# Reshaping a minibinder against a clostridial flavodoxin-like protein

The target was a flavodoxin-like domain-containing protein from Clostridium, possibly represented here by just one domain.

Target sequence: MESASSIIYYYSRTKNTASVAQDLSDLLNCPMEEIIDWKKRKGFFSFLTNGYEAITGKETKIAPILNNPKHFNHIILGFPVWASNIPPAIRTFINKYKEDINSISLFCTQGGNGGEKTFSLIEEILNINPNFKIIINKRDVKALNYMGNLESFLINEKLSLG

Starting minibinder, 92 residues: ESELEKLMKEIVKELDEDEDDEDDEEYEEKFEKHKEKLKKILEKSGQNSPNFKEHISELIKIVKIMKESFDDEMKEFFEELIEMLKKLLKEN

The predicted pose of the binder on its target:
Amino acid sequence: MESASSIIYYYSRTKNTASVAQDLSDLLNCPMEEIIDWKKRKGFFSFLTNGYEAITGKETKIAPILNNPKHFNHIILGFPVWASNIPPAIRTFINKYKEDINSISLFCTQGGNGGEKTFSLIEEILNINPNFKIIINKRDVKALNYMGNLESFLINEKLSLG
Amino acid sequence: ESELEKLMKEIVKELDEDEDDEDDEEYEEKFEKHKEKLKKILEKSGQNSPNFKEHISELIKIVKIMKESFDDEMKEFFEELIEMLKKLLKEN
């Protein structure tokens, strides 16, 4: 593997995070892969079990990862914030690939708050300082009002790659 | 699996079987539609559990954390859910 390459991994339940991931992939011209949770998480009241699992540190079964993080110089990890905590699919991913991740940046989508705490939890698990962290509110995704944050992220990533 | 986890799974199972749509509109309508059924599930749990007060106190803490993470659209729902749970604590 000869390139200084990046890949985006993301988990998304309601497409807000997926939309941000797609925009980043297009702007960076880098591949992306969805982390797929095998557990059905649809329905209005699913927030109870989703939040409970996030708060209590649960993992979940995820689909096989097609692109091994080991093959990329930098990974960009995206997720929604659940109860100020890590969604189970993301917890599974980072625990499984912890030793294969040497450089990371983070982005999240949040409803109200909790992004900073969630980032801190991921940093503690990985024991890595992210190159860049960005919190995007879901209302700004729906309004297409987050491009300034992405542009700052992109400038930082290109400078890191040299 | 804790008794609290079983209660939350029961709530999701019983209430979301009627809600296959992921329509974000109508939060207040969805809540009002399911409010009485949710109350009955919680009251049934109280009559069947010797640790009811502990479980409801834990659920209140969890719902407060969730309230902070969800959209402002759901704020009234979470506040009313918390008040319902507090009344159940007081009545037992």

The site comprised a largely helical stretch from target Phe44 to Ile55, its flanking loops, and the loops at Val81–Ser84 and Gly111–Asn113. All structures and binding effects were computed rather than measured, and may be mistaken. Each variant was made from the current lead, initially the starting design, and replaced it only if predicted to be better.

## 1. p.Glu68Asp/p.Phe70His

In complex with the target, p.Glu68Asp/p.Phe70His was predicted to be affinity-neutral. In binder helix 3, Asp68 still hydrogen-bonded to target Asn113 through its backbone, which any side chain leaves available. In the following loop, His70 gave up phenylalanine's contact with target Phe47 at no evident net cost.

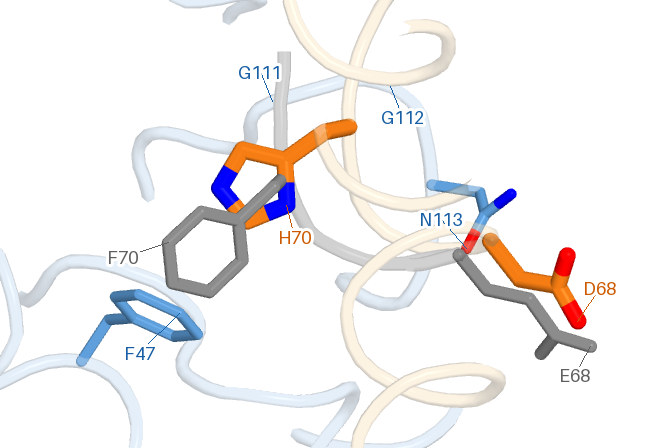
The p.Glu68Asp/p.Phe70His changes, with old side chains in gray, new ones in orange, and target Phe47, Gly111, Gly112 and Asn113 in blue. Each close-up shows one of several predicted models, with close polar atoms joined by dashes; some don't hold up in repeat predictions, and the text doesn't count them.

## 2. p.Lys9Gln/p.Phe78Asn

For p.Lys9Gln/p.Phe78Asn, predicted affinity fell relative to the current lead. Binder position 9, in helix 1, only grazed target Thr49 before and after. In helix 4, the small, polar Asn78 lost the aromatic contact with target Phe47, making it the likelier cause.

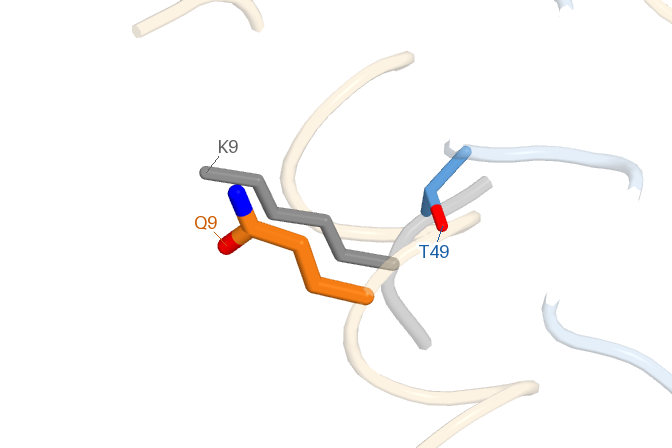
The p.Lys9Gln change with target Thr49.

## 3. p.Val12Trp/p.Glu68Asn

Bearing p.Val12Trp/p.Glu68Asn, the binder was predicted to bind less strongly. Val12, in helix 1, had nestled against target Phe45, Ser46 and Thr49. Tryptophan kept Ser46 but otherwise reached toward target Lys40 and Lys42, suggesting it was too bulky for valine's place. Binder Asn68 retained a backbone hydrogen bond to target Asn113.

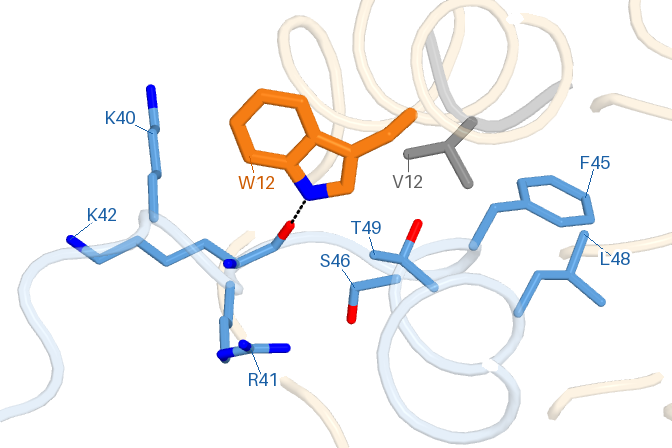
The p.Val12Trp change among target Lys40, Lys42, Phe45, Ser46 and Thr49.

## 4. p.Leu15Ser/p.Ile62Val

In a word, the prediction for p.Leu15Ser/p.Ile62Val was neutral. In helix 1, Ser15 traded leucine's contact with target Phe45 for a hydrogen bond to the target Phe44 backbone, while binder Phe31 picked up Phe45, perhaps compensating. In helix 3, the shorter Val62 still reached target Tyr52.

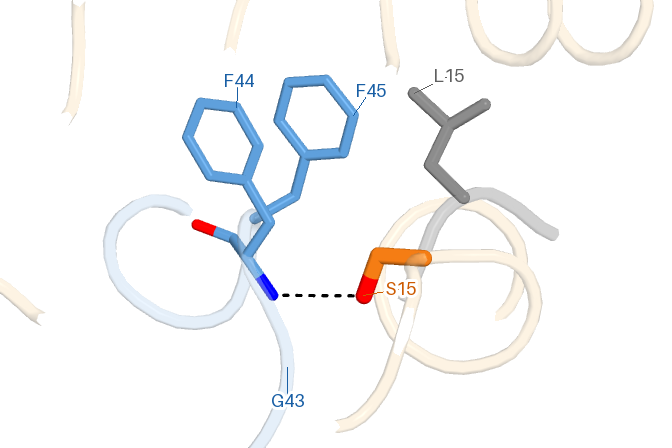
The p.Leu15Ser change beside target Gly43, Phe44 and Phe45.

## 5. p.Val12Leu/p.Phe78Tyr

The p.Val12Leu/p.Phe78Tyr variant was modelled as affinity-neutral. Binder Leu12 still met target Phe45, Ser46 and Thr49, and binder Tyr78 still lay against target Phe47. Both changes preserved side-chain character, aliphatic and aromatic respectively, which probably explained the tolerance.

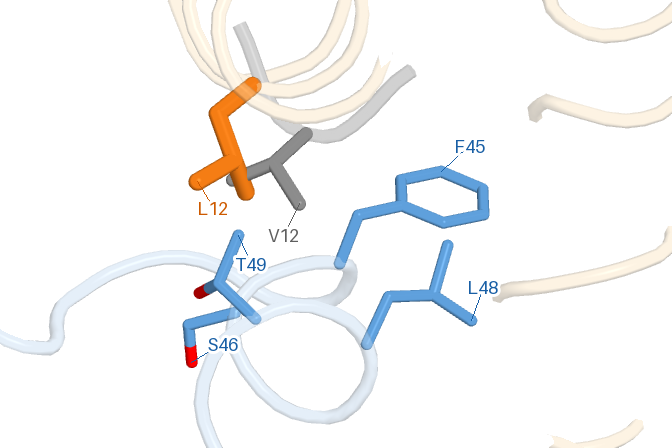
The p.Val12Leu change with target Phe45, Ser46, Leu48 and Thr49.

## 6. p.Asp16Asn/p.Gly46Ser

For p.Asp16Asn/p.Gly46Ser, predicted affinity rose, and this variant became the current lead. Binder Asp16, in helix 1, had hydrogen-bonded to the backbone of target Phe44, Phe45 and Ser46. Asparagine, which can donate as well as accept hydrogen bonds, kept the Phe44 and Phe45 bonds and engaged the Ser46 side chain instead.

The binder's own Ser46, in helix 2, made no stable target contact, though replacing glycine can steady a helix. Either change could have helped.

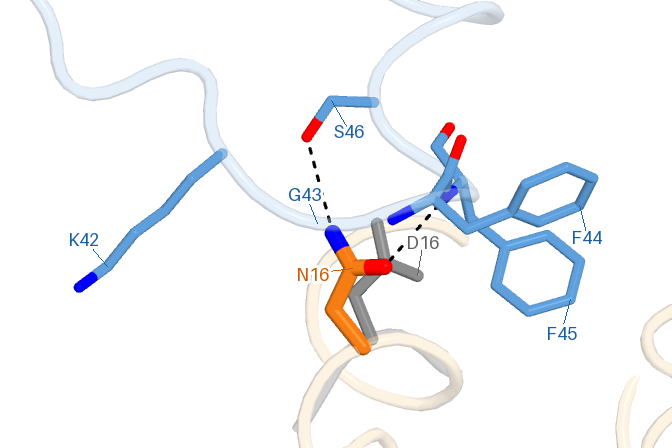
The p.Asp16Asn change beside target Lys42 through Ser46.

## 7. p.Leu4Phe/p.Met66Ile

Bearing p.Leu4Phe/p.Met66Ile, the binder was expected to bind more strongly, so both changes joined the current lead. In helix 1, Phe4 reached target Tyr52, which leucine had not stably contacted. Neighbouring binder Glu5 gained a hydrogen bond to that tyrosine and a salt bridge to target Lys58.

In helix 3, Ile66 kept methionine's contacts with target Phe47, Leu48 and Gly51. Fuller coverage of Tyr52 and a less flexible side chain at 66 were both plausible contributors.

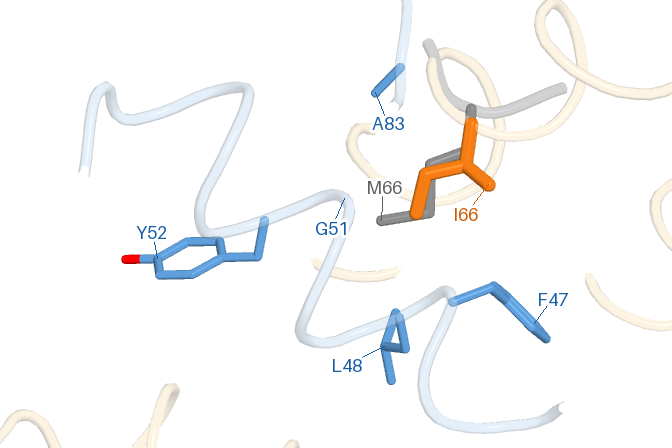
The p.Met66Ile change among target Phe47, Leu48, Gly51, Tyr52 and Ala83.

## 8. p.His34Val/p.Ile62Leu

The one-word prediction for p.His34Val/p.Ile62Leu was worse. In helix 2, Val34 kept histidine's contact with target Phe45, while binder Leu62 held target Tyr52 and added Leu48. Neither explained the decline directly. Elsewhere, binder Phe77 lost target Phe44 and Phe47, and binder Glu5 lost its hydrogen bond to Tyr52, suggesting an indirect effect.

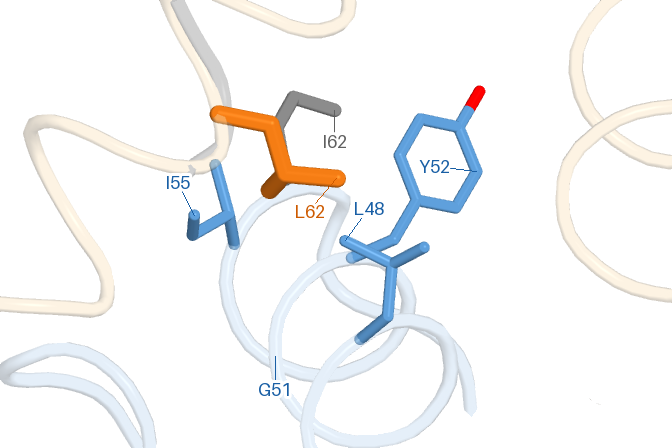
The p.Ile62Leu change with target Leu48, Gly51, Tyr52 and Ile55.

## 9. p.Phe70Tyr/p.Phe77Tyr

The p.Phe70Tyr/p.Phe77Tyr variant was predicted to be strongly affinity-reducing. Binder Tyr70 only brushed target Phe47, and Tyr77, in helix 4, lost both target Phe44 and Phe47. The added hydroxyls may have fitted poorly in this nonpolar cluster. Histidine had been tolerated at 70, so suspicion leaned toward position 77.

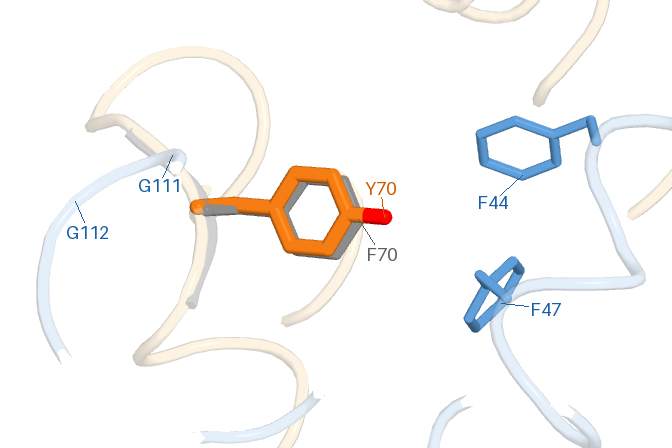
The p.Phe70Tyr change near target Phe44, Phe47, Gly111 and Gly112.

## 10. p.Val12His/p.Tyr27Ile

For p.Val12His/p.Tyr27Ile, computed affinity fell sharply. Binder His12 kept target Thr49 and met Lys39, but abandoned Phe45, Ser46 and Leu48, while binder Asn16 lost hydrogen bonds to target Lys42 and Ser46. A polar ring apparently could not fill valine's role. In helix 2, Ile27 also weakened the contact with target Phe44.

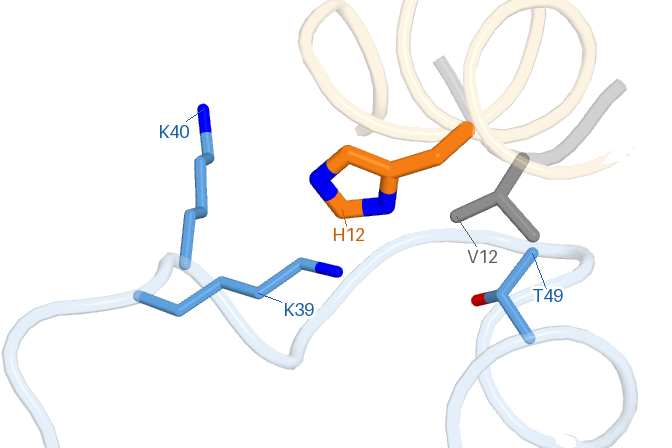
The p.Val12His change near target Lys39, Lys40 and Thr49, with the old binder overlaid on the new pose.

## 11. p.Tyr27Glu/p.Ile65Ala

Bearing p.Tyr27Glu/p.Ile65Ala, the binder was predicted to hold the target less tightly. The charged Glu27 lost contact with target Phe44. In helix 3, Ala65 scarcely reached target Ile55 and Ala83, which isoleucine had bridged. Either loss of nonpolar contact could have been responsible.

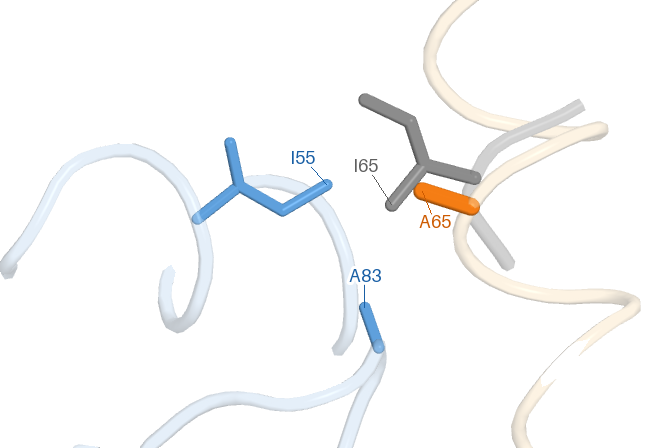
The p.Ile65Ala change with target Ile55 and Ala83.

## 12. p.Met8Leu/p.Ile62Leu

Summed up in a word, p.Met8Leu/p.Ile62Leu was neutral in the predictions. In helix 1, Leu8 kept target Tyr52 but lost Leu48, and binder Leu62 also stayed against Tyr52. The tolerance of Leu62 here hinted that variant 8 had suffered from p.His34Val or from that particular pairing.

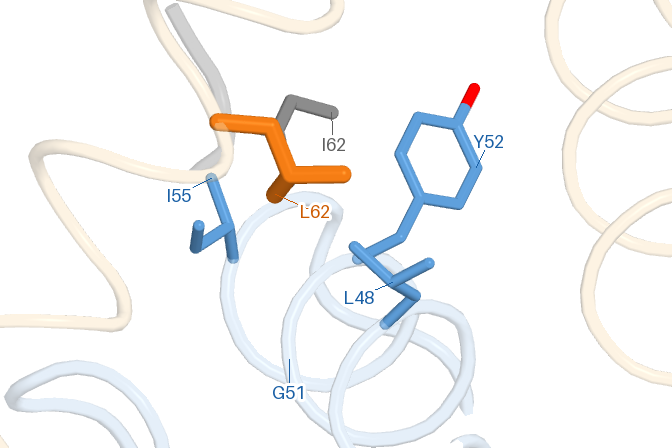
The p.Ile62Leu change beside target Leu48, Gly51, Tyr52 and Ile55.

## 13. p.Val12Pro/p.Leu81Val

In the complex, p.Val12Pro/p.Leu81Val was modelled as markedly affinity-reducing. Binder Pro12 retained only a glancing contact with target Thr49, and binder Asn16 lost its hydrogen bonds to target Phe45 and Ser46. Proline lacks a backbone NH and may have distorted helix 1. In helix 4, Val81 gave up just a marginal contact with target Phe47.

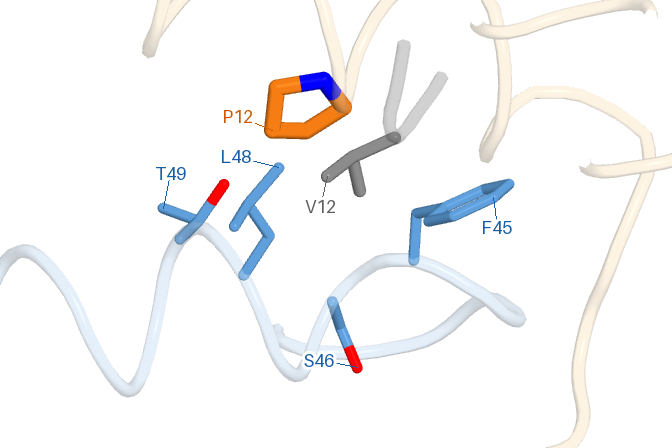
The p.Val12Pro change with target Phe45, Ser46, Leu48 and Thr49.

## 14. p.Glu5Tyr/p.Asn16Val

For p.Glu5Tyr/p.Asn16Val, expected affinity dropped below that of the current lead. Binder Tyr5 found hydrogen bonds to target Lys39 and Glu53, but forfeited the Tyr52 hydrogen bond and Lys58 salt bridge. Binder Val16, whose side chain cannot hydrogen-bond, touched only target Gly43. The new bonds apparently did not repay these losses.

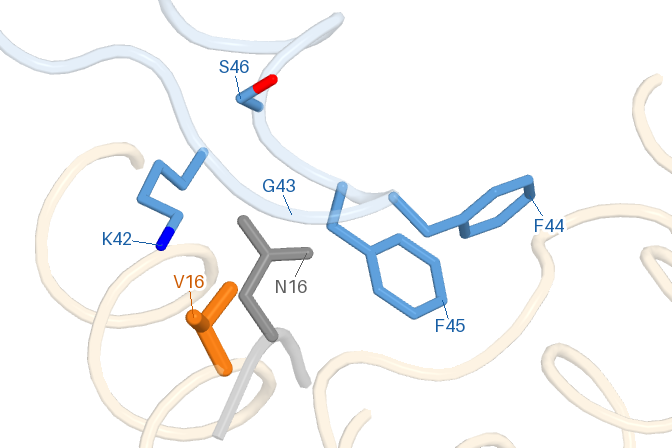
The p.Asn16Val change alongside target Lys42 through Ser46.

## 15. p.Asn16Val/p.Asp24Gln

Bearing p.Asn16Val/p.Asp24Gln, the binder was predicted to bind far less strongly. Val16 again lost asparagine's hydrogen bonds and merely skimmed target Lys42 and Gly43, while binder Val12 slipped off target Phe45 and Leu48. Position 24, in helix 2, had no stable target contact before or after, pointing to the missing polar anchor as the likelier cause.

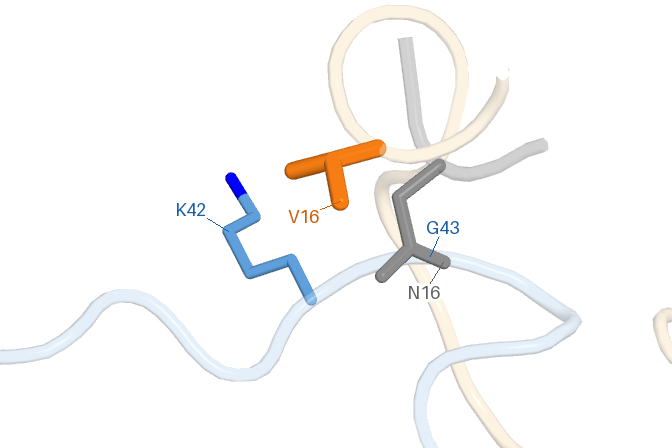
The p.Asn16Val change near target Lys42 and Gly43, with the old binder overlaid on the new pose.

## 16. p.Val12Tyr/p.Ile62Tyr

The short verdict predicted for p.Val12Tyr/p.Ile62Tyr was much worse. Binder Tyr12 left target Phe45, Ser46 and Leu48 for Lys39 and Lys40, while binder Tyr62 extended past target Tyr52 to Ile55 and Thr56. The pose shifted, and binder Glu5 lost Tyr52. One or both rings probably needed more room than the original fit allowed.

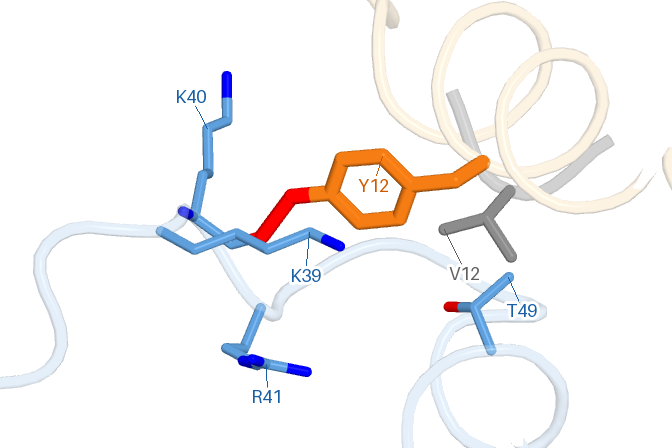
The p.Val12Tyr change near target Lys39, Lys40, Arg41 and Thr49, with the old binder overlaid on the new pose.

## 17. p.Glu5Trp/p.Met74Ile

The p.Glu5Trp/p.Met74Ile variant was computed to be affinity-reducing. Binder Trp5 lay against target Thr49, Tyr52 and Glu53, but lacked glutamate's hydrogen bond and salt bridge. In helix 4, Ile74 lost methionine's contact with target Phe44, and binder Phe70 also lost target Phe47. Either change could have carried the cost.

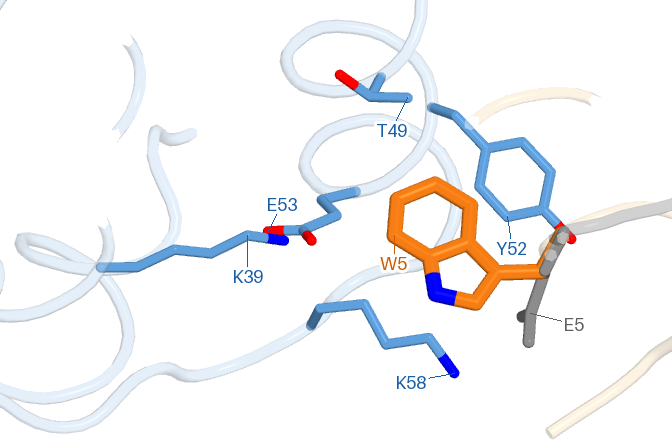
The p.Glu5Trp change among target Lys39, Thr49, Tyr52, Glu53 and Lys58.

## 18. p.Tyr27Ala/p.Glu68Asp

For p.Tyr27Ala/p.Glu68Asp, predicted affinity stayed about level. Binder Ala27 still touched target Phe44, and binder Asp68 hydrogen-bonded to target Asn113 through its backbone. A ring at 27 thus seemed dispensable, shifting suspicion in variants 10 and 11 toward the changes at 12 and 65.

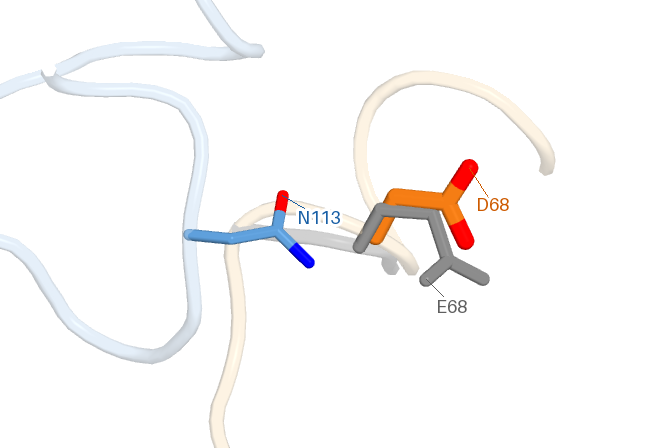
The p.Glu68Asp change with target Asn113.

## What this target asked of a binder

The best design was variant 7, carrying p.Leu4Phe/p.Asp16Asn/p.Gly46Ser/p.Met66Ile. It was predicted to be far better than the start, with a confidently modelled interface.

Final sequence: ESEFEKLMKEIVKELNEDEDDEDDEEYEEKFEKHKEKLKKILEKSSQNSPNFKEHISELIKIVKIIKESFDDEMKEFFEELIEMLKKLLKEN

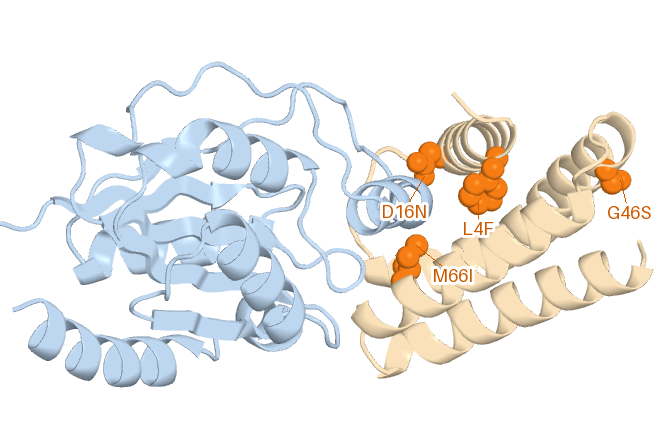
The final complex, with the target in pale blue, the binder in pale orange, and side chains that differ from the start as orange spheres.

The predictions favored nonpolar coverage of the target helix. Binder Phe4, Met8 and Ile62 surrounded target Tyr52, binder Ile66 met target Phe47 and Leu48, and binder Ile65 spanned target Ile55 and Ala83. Binder Phe70, Met74, Phe77 and Phe78 enclosed target Phe44 and Phe47, with tyrosine tolerated at 78. Valine or leucine suited binder position 12, facing target Phe45 and Thr49, and aliphatic residues suited 62.

Around that core, the models favored polar anchors: binder Asn16 at the start of the target helix, and binder Glu5 by target Tyr52 and Lys58. Binder residues 68, 69 and 71 held the target's Gly111–Asn113 loop through backbone hydrogen bonds. Binder positions 15 and 27 each accepted a smaller side chain.

Although changes always came in pairs, leaving individual blame uncertain, the predictions argued against rings or proline at binder position 12, valine at 16, large aromatics at 5 or 62, alanine at 65, and changes that loosened the cover over target Phe44 and Phe47.